# Designing a minibinder for a Pseudobutyrivibrio flavin reductase like protein

A glutamine at the end of a target helix lies along the starting binder's long loop, offering hydrogen bonds from both its side chain and its backbone. The target is a flavin reductase like domain-containing protein from Pseudobutyrivibrio, possibly a single domain of it, and the binder is a 66-residue minibinder. Every structure and outcome here is a prediction, with no binding measurements behind it.

Target sequence: MHTFQPYPIDMLEWNPIQKVADEGIAIVAEADGVVNAMSSHNGGVGHMWGKNVVYGFLRNTRYTKELLDRSEYFSACFFDMNDKNNVQLMKVLDQLSGRNEDKLKLCHVNIEHALNAPYIDEANFIILCRKIAAVPMTENTILDEKILTENYTAKHLDDFHTMYIGEILDIRAR

Starting binder: MTEEDEKVVAEFKEAKRIYLADPNQSPKRTKELIALAFSALARLNGESDLEEGSEISLAELIEQLQ

That glutamine is the target's Gln95. The binder's loop runs past it, between the target's Arg62 and His156, while binder helices 2 and 3 rest on the target's Leu96 and Leu106. Each candidate is made from the best design so far and compared with it. All replacements are in the binder.

## The binder loop and its flanking helices

The first candidate is L50A+L58F. The binder's Leu50 packs on the target's Gln95, while Leu58 lies against Leu106 and hydrogen-bonds to Glu101 through its backbone. The pair is computed to be unfavorable, and no reliable pose emerges. Alanine may leave Gln95 too little cover, though phenylalanine could also be responsible.

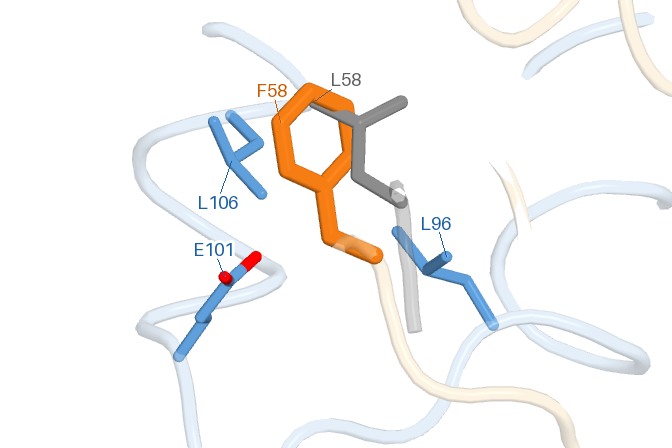
L58F near the target's Leu96, Glu101 and Leu106, with the old side chain gray, the new one orange and target residues blue. These views use one predicted model apiece and draw its polar contacts as dashes; some don't hold up in repeat predictions, and the text doesn't count them.

In P27N+A35L+E51L, the binder's Pro27 and Ala35 only graze the target, near His108 and Gln88 respectively, whereas Glu51 packs on Lys155 and His156 and hydrogen-bonds to the histidine. Predicted affinity falls, and the binder's placement becomes uncertain. Leucine cannot make a side-chain hydrogen bond, which is one plausible cost.

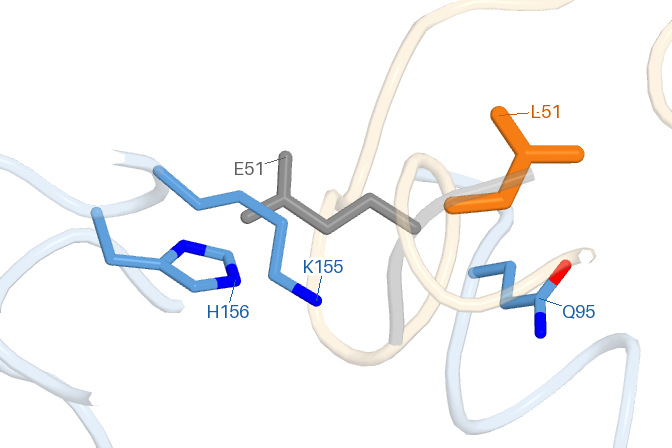
E51L beside the target's Gln95, Lys155 and His156.

S48E+E51L+E55K changes the same Glu51, along with Ser48, which brushes the target's Gln95, and Glu55, which forms a salt bridge with the target's Arg62. The predicted loss is large, with no dependable pose. Removing acids from beside Lys155 and Arg62, and facing that arginine with a lysine, probably makes a poor electrostatic match.

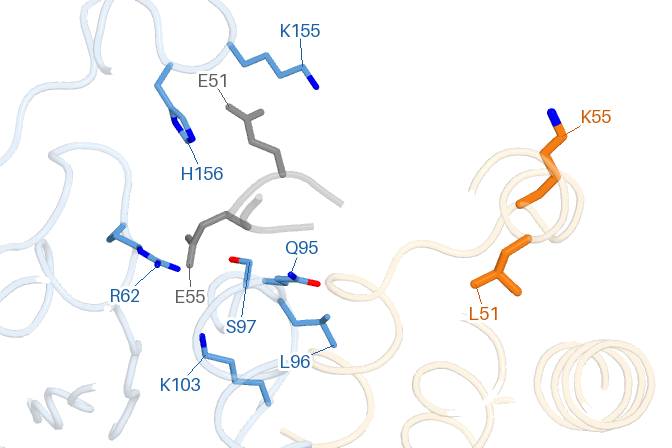
E55K+E51L laid onto the earlier design's pose, near the target's Arg62, Lys155 and His156.

S54T alters a binder serine that hydrogen-bonds to the backbone of the target's Gln95. This candidate is predicted to bind more weakly and cannot be placed with confidence. Threonine retains the hydroxyl, so its branching may disturb the loop as it sits in this design.

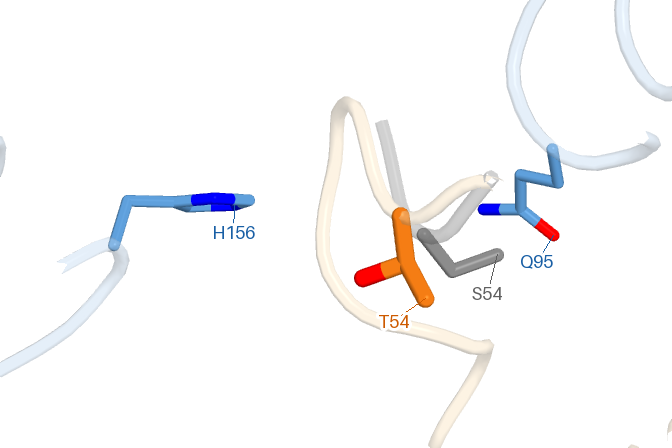
S54T next to the target's Gln95 and His156.

E55Q neutralizes the binder's Glu55, which pairs with the target's Arg62, packs on Ser97 and hydrogen-bonds to the backbone of Tyr63. Predicted affinity is essentially unchanged. Gln55 still packs on Arg62 and finds a hydrogen bond to Thr61, suggesting that a polar side chain of the same length can do without the salt bridge. Glutamate stays.

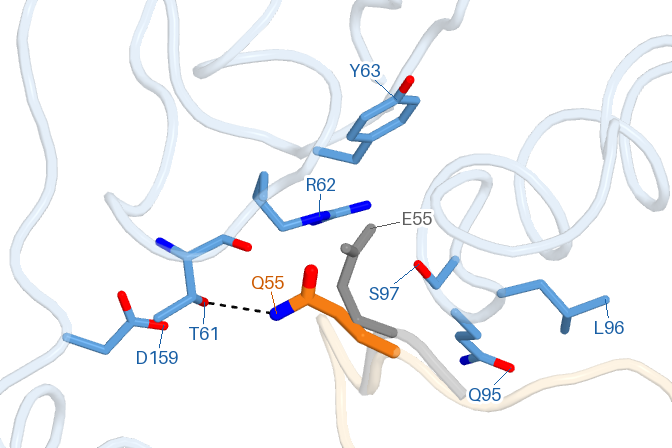
E55Q among the target's Thr61, Arg62, Tyr63 and Ser97.

E55D+I56F shortens that glutamate and enlarges the binder's Ile56, which packs on the target's Leu96 and makes backbone-to-backbone hydrogen bonds with Gln95 and Ser97. The combination is computed to be strongly unfavorable and yields no trustworthy pose. Aspartate may lack the reach, or the ring may pry the paired backbones apart.

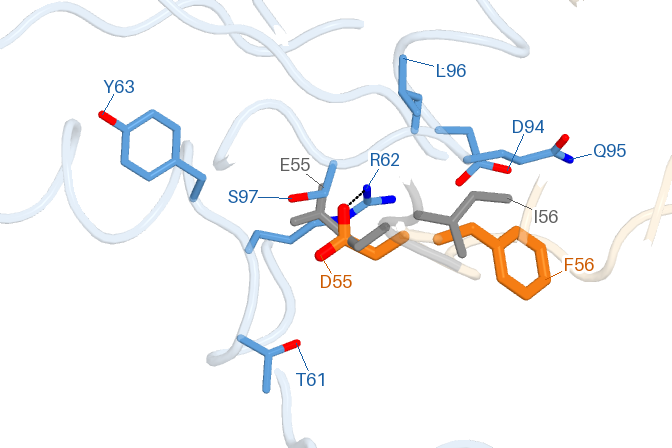
E55D+I56F near the target's Arg62, Gln95, Leu96 and Ser97.

P27E+S54T replaces the binder proline that skims the target's Lys105, Leu106 and His108, together with the serine bonded to Gln95. The result is a predicted loss, with the pose unresolved. Since S54T alone does the same in this background, little can be said about the glutamate.

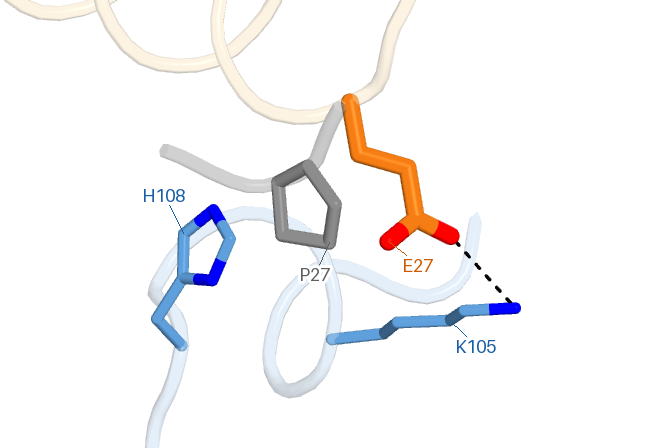
P27E near the target's Lys105 and His108.

A35V+E52I+S54D revisits the binder's Ala35, near Gln88, and Ser54, against Gln95. It also changes Glu52, whose backbone bonds to the target's His156 and whose charge sits close to Asp94. Predicted affinity falls, and no convincing complex forms. Isoleucine removes one like charge from near Asp94, but the new aspartate may simply introduce another.

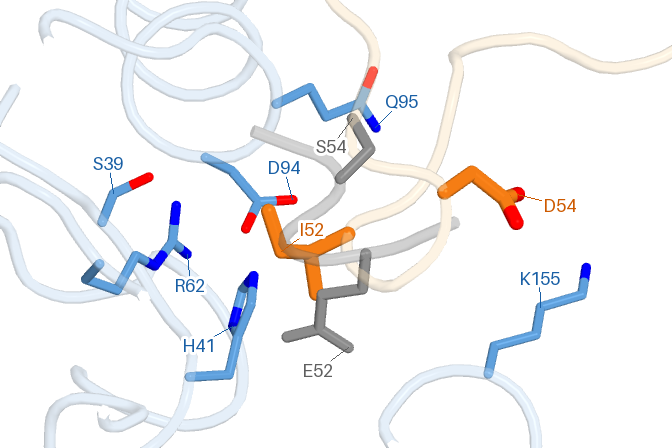
E52I+S54D laid onto the earlier design's pose, near the target's His41, Arg62, Asp94 and Gln95.

## Helix 2 and the surface around Leu106

In P27G+K31R+L58Y, the binder's Pro27 and Lys31 make only glancing contact around the target's His108, while Leu58 packs on Leu106 and bonds to Glu101 through its backbone. This candidate is predicted to bind much more tightly and becomes the best design so far.

Arg31 forms a salt bridge with the target's Glu122, hydrogen-bonds to Asn85 and the backbones of Cys107 and His108, and packs on Leu89 and Cys107. Gly27 makes a backbone hydrogen bond to His108, and Tyr58 packs on Glu101 and Leu106. The binder's Lys28 and Glu32 also engage Asn85 and Gln88, although Phe38 leaves Lys91. Arginine can donate hydrogen bonds in several directions, and glycine may let the helix approach more closely, but the credit belongs to the three replacements together.

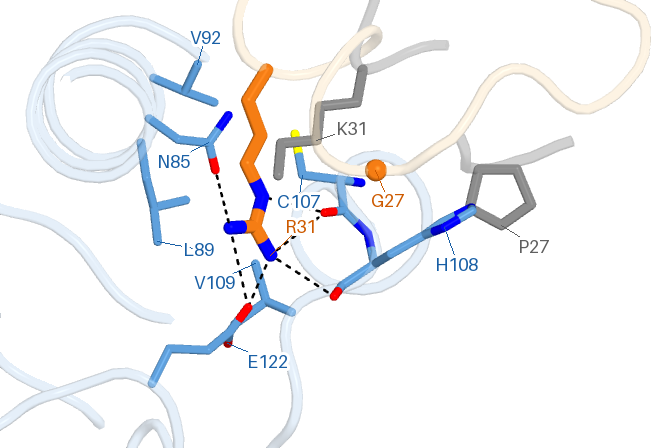
K31R+P27G with the target's Asn85, Leu89, Cys107, His108 and Glu122.

I34V+F38Q changes the hydrophobic face of binder helix 2, where Ile34 packs on the target's Val92, Leu96 and Leu106, and Phe38 on Gln95 and Leu96. Predicted affinity falls steeply, leaving no reliable pose. A smaller side chain beside a polar one probably covers this nonpolar patch poorly.

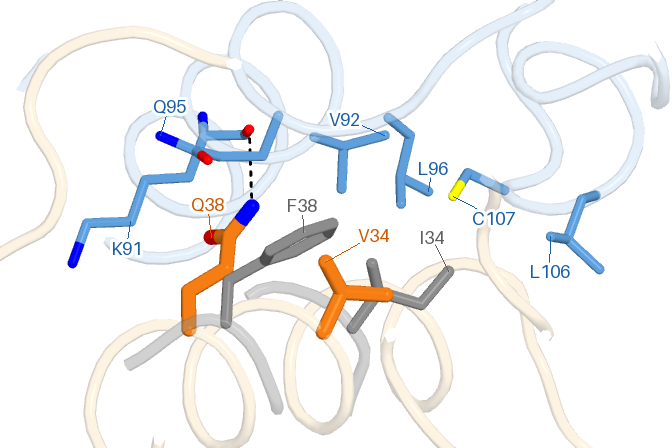
I34V+F38Q facing the target's Val92, Gln95, Leu96 and Leu106.

G27K+I34W+G53Y enlarges that same Ile34 and both binder glycines whose backbones bond to the target, Gly27 to His108 and Gly53 to Asp94. A large predicted loss follows, and the binder's position is undetermined. Crowding is a reasonable guess, though it could arise at any of these sites.

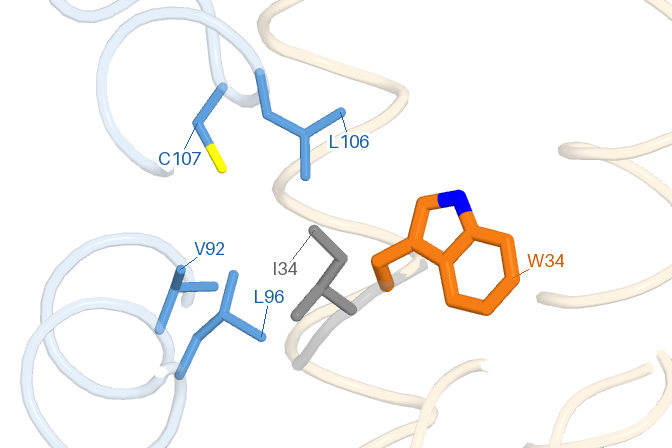
I34W laid onto the earlier design's pose, against the target's Val92, Leu96, Leu106 and Cys107.

## Around Gln95 and Asn85

S54T returns in the current background, where the binder's Ser54 only brushes the target's Asp94 and Gln95. Here it is computed to be favorable, and it is carried forward. Thr54 itself makes little contact, but the binder's Leu50 gains a backbone hydrogen bond to Gln95 and Glu52 engages His41. Thr30 loses its packing on Leu106, Ala35 its packing on Lys91, and Glu51 its backbone bond to Gln95. Threonine probably reshapes the loop, which may explain why its effect depends on how the rest of the binder sits.

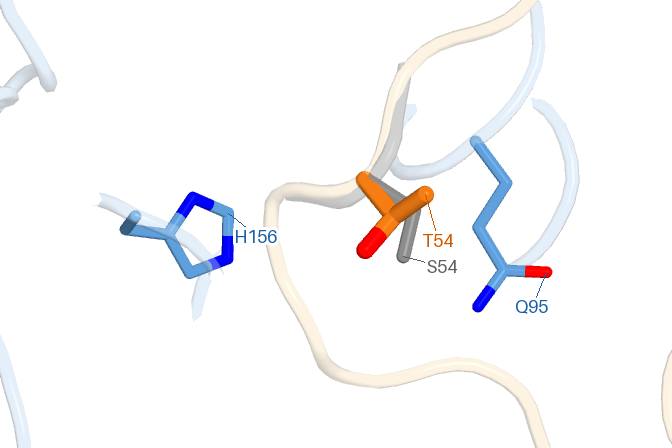
S54T beside the target's Gln95 and His156.

R31W+E52N replaces the binder arginine that links the target's Asn85, Cys107, His108 and Glu122, and the glutamate that engages Ser40, His41 and His156. The candidate is predicted to bind far more weakly. Trp31 packs on Gln88, Leu89, Cys107 and Val109 and bonds to the Asn85 backbone, but the salt bridge and the bonds to Cys107 and His108 vanish. Asn52 hardly reaches the target, and the binder's Ile34 leaves Leu106. Added packing apparently cannot repay what is lost at the two sites.

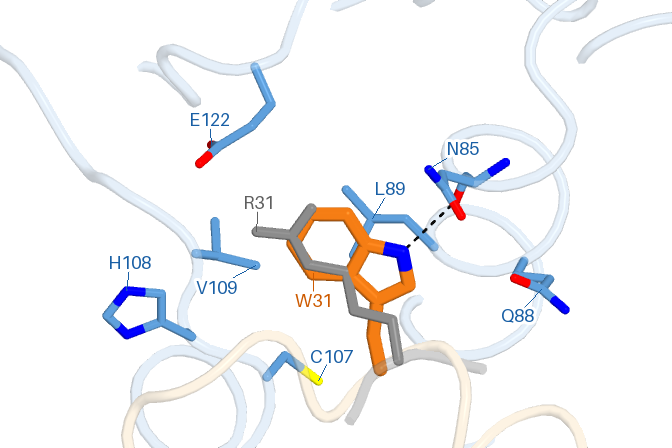
R31W among the target's Asn85, Leu89, Cys107, His108 and Glu122.

G53L+E55N alters the binder's Gly53, backbone-bonded to the target's Asp94, and Glu55, paired with Arg62. Predicted affinity drops sharply. Asn55 hydrogen-bonds to Arg62 and the Thr61 backbone, but Leu53 holds no lasting contact, and the binder's distant Arg31 loses its bonds to Asn85 and His108. Neutral Gln55 was tolerated earlier, so the shorter side chain or the loss of glycine's flexibility is a likelier cause than charge.

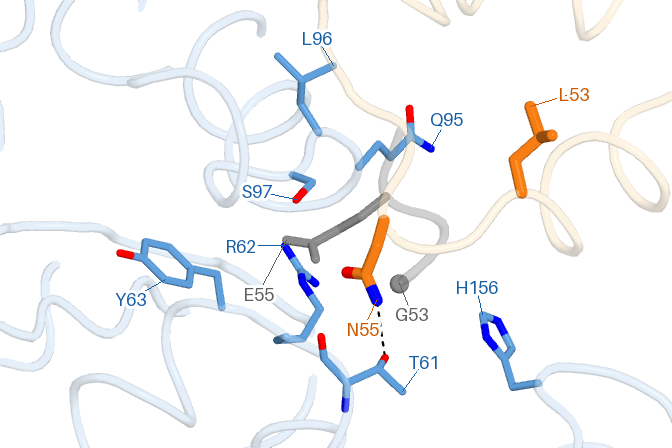
E55N+G53L near the target's Thr61, Arg62, Gln95 and His156.

## The helical face from Asn85 to Leu106

G27R+K28H+E32D changes the start of binder helix 2. Gly27 now lightly touches the target's Cys107 and His108, Lys28 packs on Asn85 and bonds to it through its backbone, and Glu32 packs on Gln88. The set is computed to be very unfavorable. Yet Arg27 packs on His108 and forms a salt bridge with Glu122, and Asp32 adds a hydrogen bond to Gln88, while His28 keeps the packing on Asn85 without the bond. These contacts do not explain so large a change.

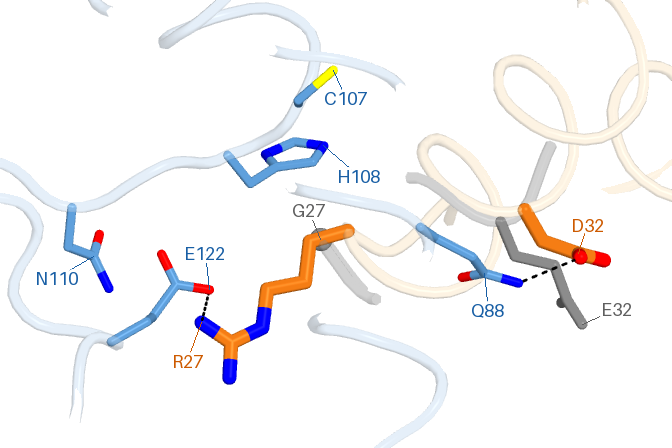
G27R+E32D near the target's Gln88, His108 and Glu122.

In E11Y+I56N+Y58L, the binder's Glu11 grazes the target's Lys84, Ile56 pairs its backbone with Gln95 and Ser97, and Tyr58 packs on Leu96, Glu101 and Leu106. The predicted loss is large, and no credible pose remains. Asparagine may hold the paired backbone less well than branched isoleucine, and leucine offers less surface than tyrosine.

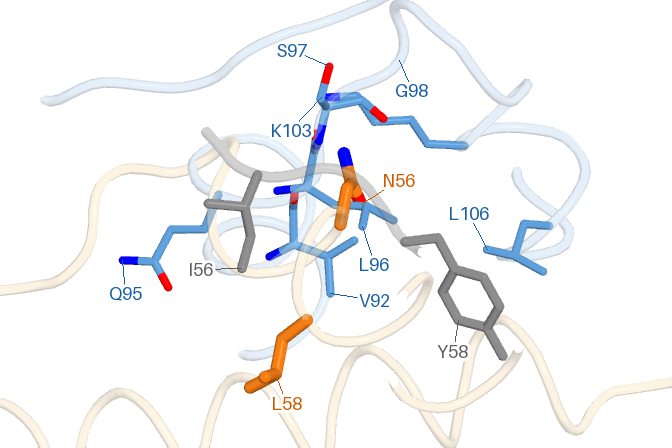
Y58L+I56N laid onto the earlier design's pose, near the target's Gln95, Leu96, Ser97 and Leu106.

L20D+F38L combines a change at the binder's Leu20, which has no consistent target contact, with one at Phe38, which packs on the target's Gln95 and Leu96. Predicted affinity rises, and both replacements are kept. Asp20 stays clear of the target, while Leu38 packs on Lys91 and Gln95. The binder's Thr30 regains Leu106, Asp49 bonds to Gln95, and Glu51 takes over from Glu47 in pairing with Lys155, as Glu52 gives up contacts with Ser40 and His41. The smaller leucine may let helix and loop settle together, though an indirect effect of Asp20 cannot be excluded.

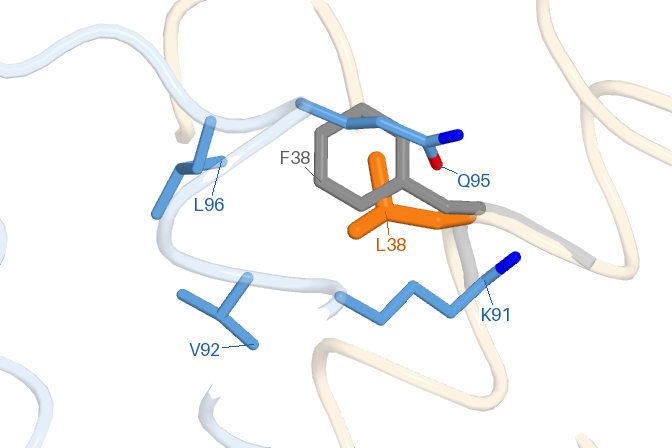
F38L against the target's Lys91, Val92, Gln95 and Leu96.

A35F+Y58L changes the binder's Ala35, now packed on the target's Gln88, and Tyr58, which packs on Leu106 and bonds to Glu101 through its backbone. This candidate is predicted to bind more weakly and is set aside. Phe35 packs on Gln88 and Lys91, and Leu58 trades Leu106 for Leu96 and Glu101. The binder's Glu52 recovers Ser40 and His41, but Lys28 and Arg31 lose their hydrogen bonds to Asn85, and Asp49 its bond to Gln95. The ring at 35 may wedge helix 2 outward, or the tyrosine may be missed.

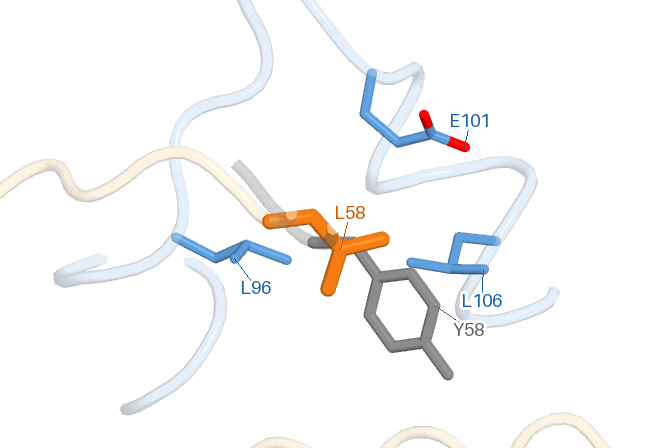
Y58L near the target's Leu96, Glu101 and Leu106.

## What the target wants from a binder

The best design overall carries L20D+P27G+K31R+F38L+S54T+L58Y. It is predicted to bind far more tightly than the starting design, and its interface is modelled with confidence.

Final binder: MTEEDEKVVAEFKEAKRIYDADPNQSGKRTRELIALALSALARLNGESDLEEGTEISYAELIEQLQ

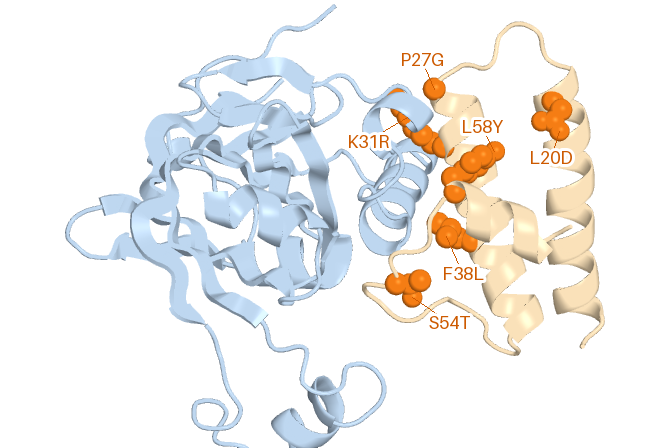
The whole final complex, with the target pale blue, the binder pale orange and side chains that differ from the start as orange spheres.

On binder helix 2, the predictions favor an arginine at 31 that joins the target's Asn85, Glu122 and the Cys107–His108 backbone, with glycine at 27 beside it. The target's Val92, Leu96 and Leu106 suit a medium-sized hydrophobic residue, isoleucine, at binder position 34. Leucine at 38 lies against Lys91 and Gln95, alanine at 35 against Gln88, and tyrosine at 58 against Leu106. Most of these preferences rest on combined replacements.

In the binder loop, the predictions favor keeping Gly53 and Ile56, whose backbones bond to the target's Asp94, Gln95 and Ser97, and Leu50, which covers Gln95. Acids at 49, 51 and 52 complement the target's Lys91, Lys155 and Arg59. Position 55 takes a long polar side chain against Arg62, with glutamine about as good as glutamate in the starting design. Threonine at 54 is favored only in the background containing Gly27, Arg31 and Tyr58.

The patterns to avoid, each seen in combinations with a predicted loss, are large side chains at binder positions 27 and 53, aromatic rings at 31, 34, 35 and 56, leucine at 51, and lysine or a shortened side chain at 55.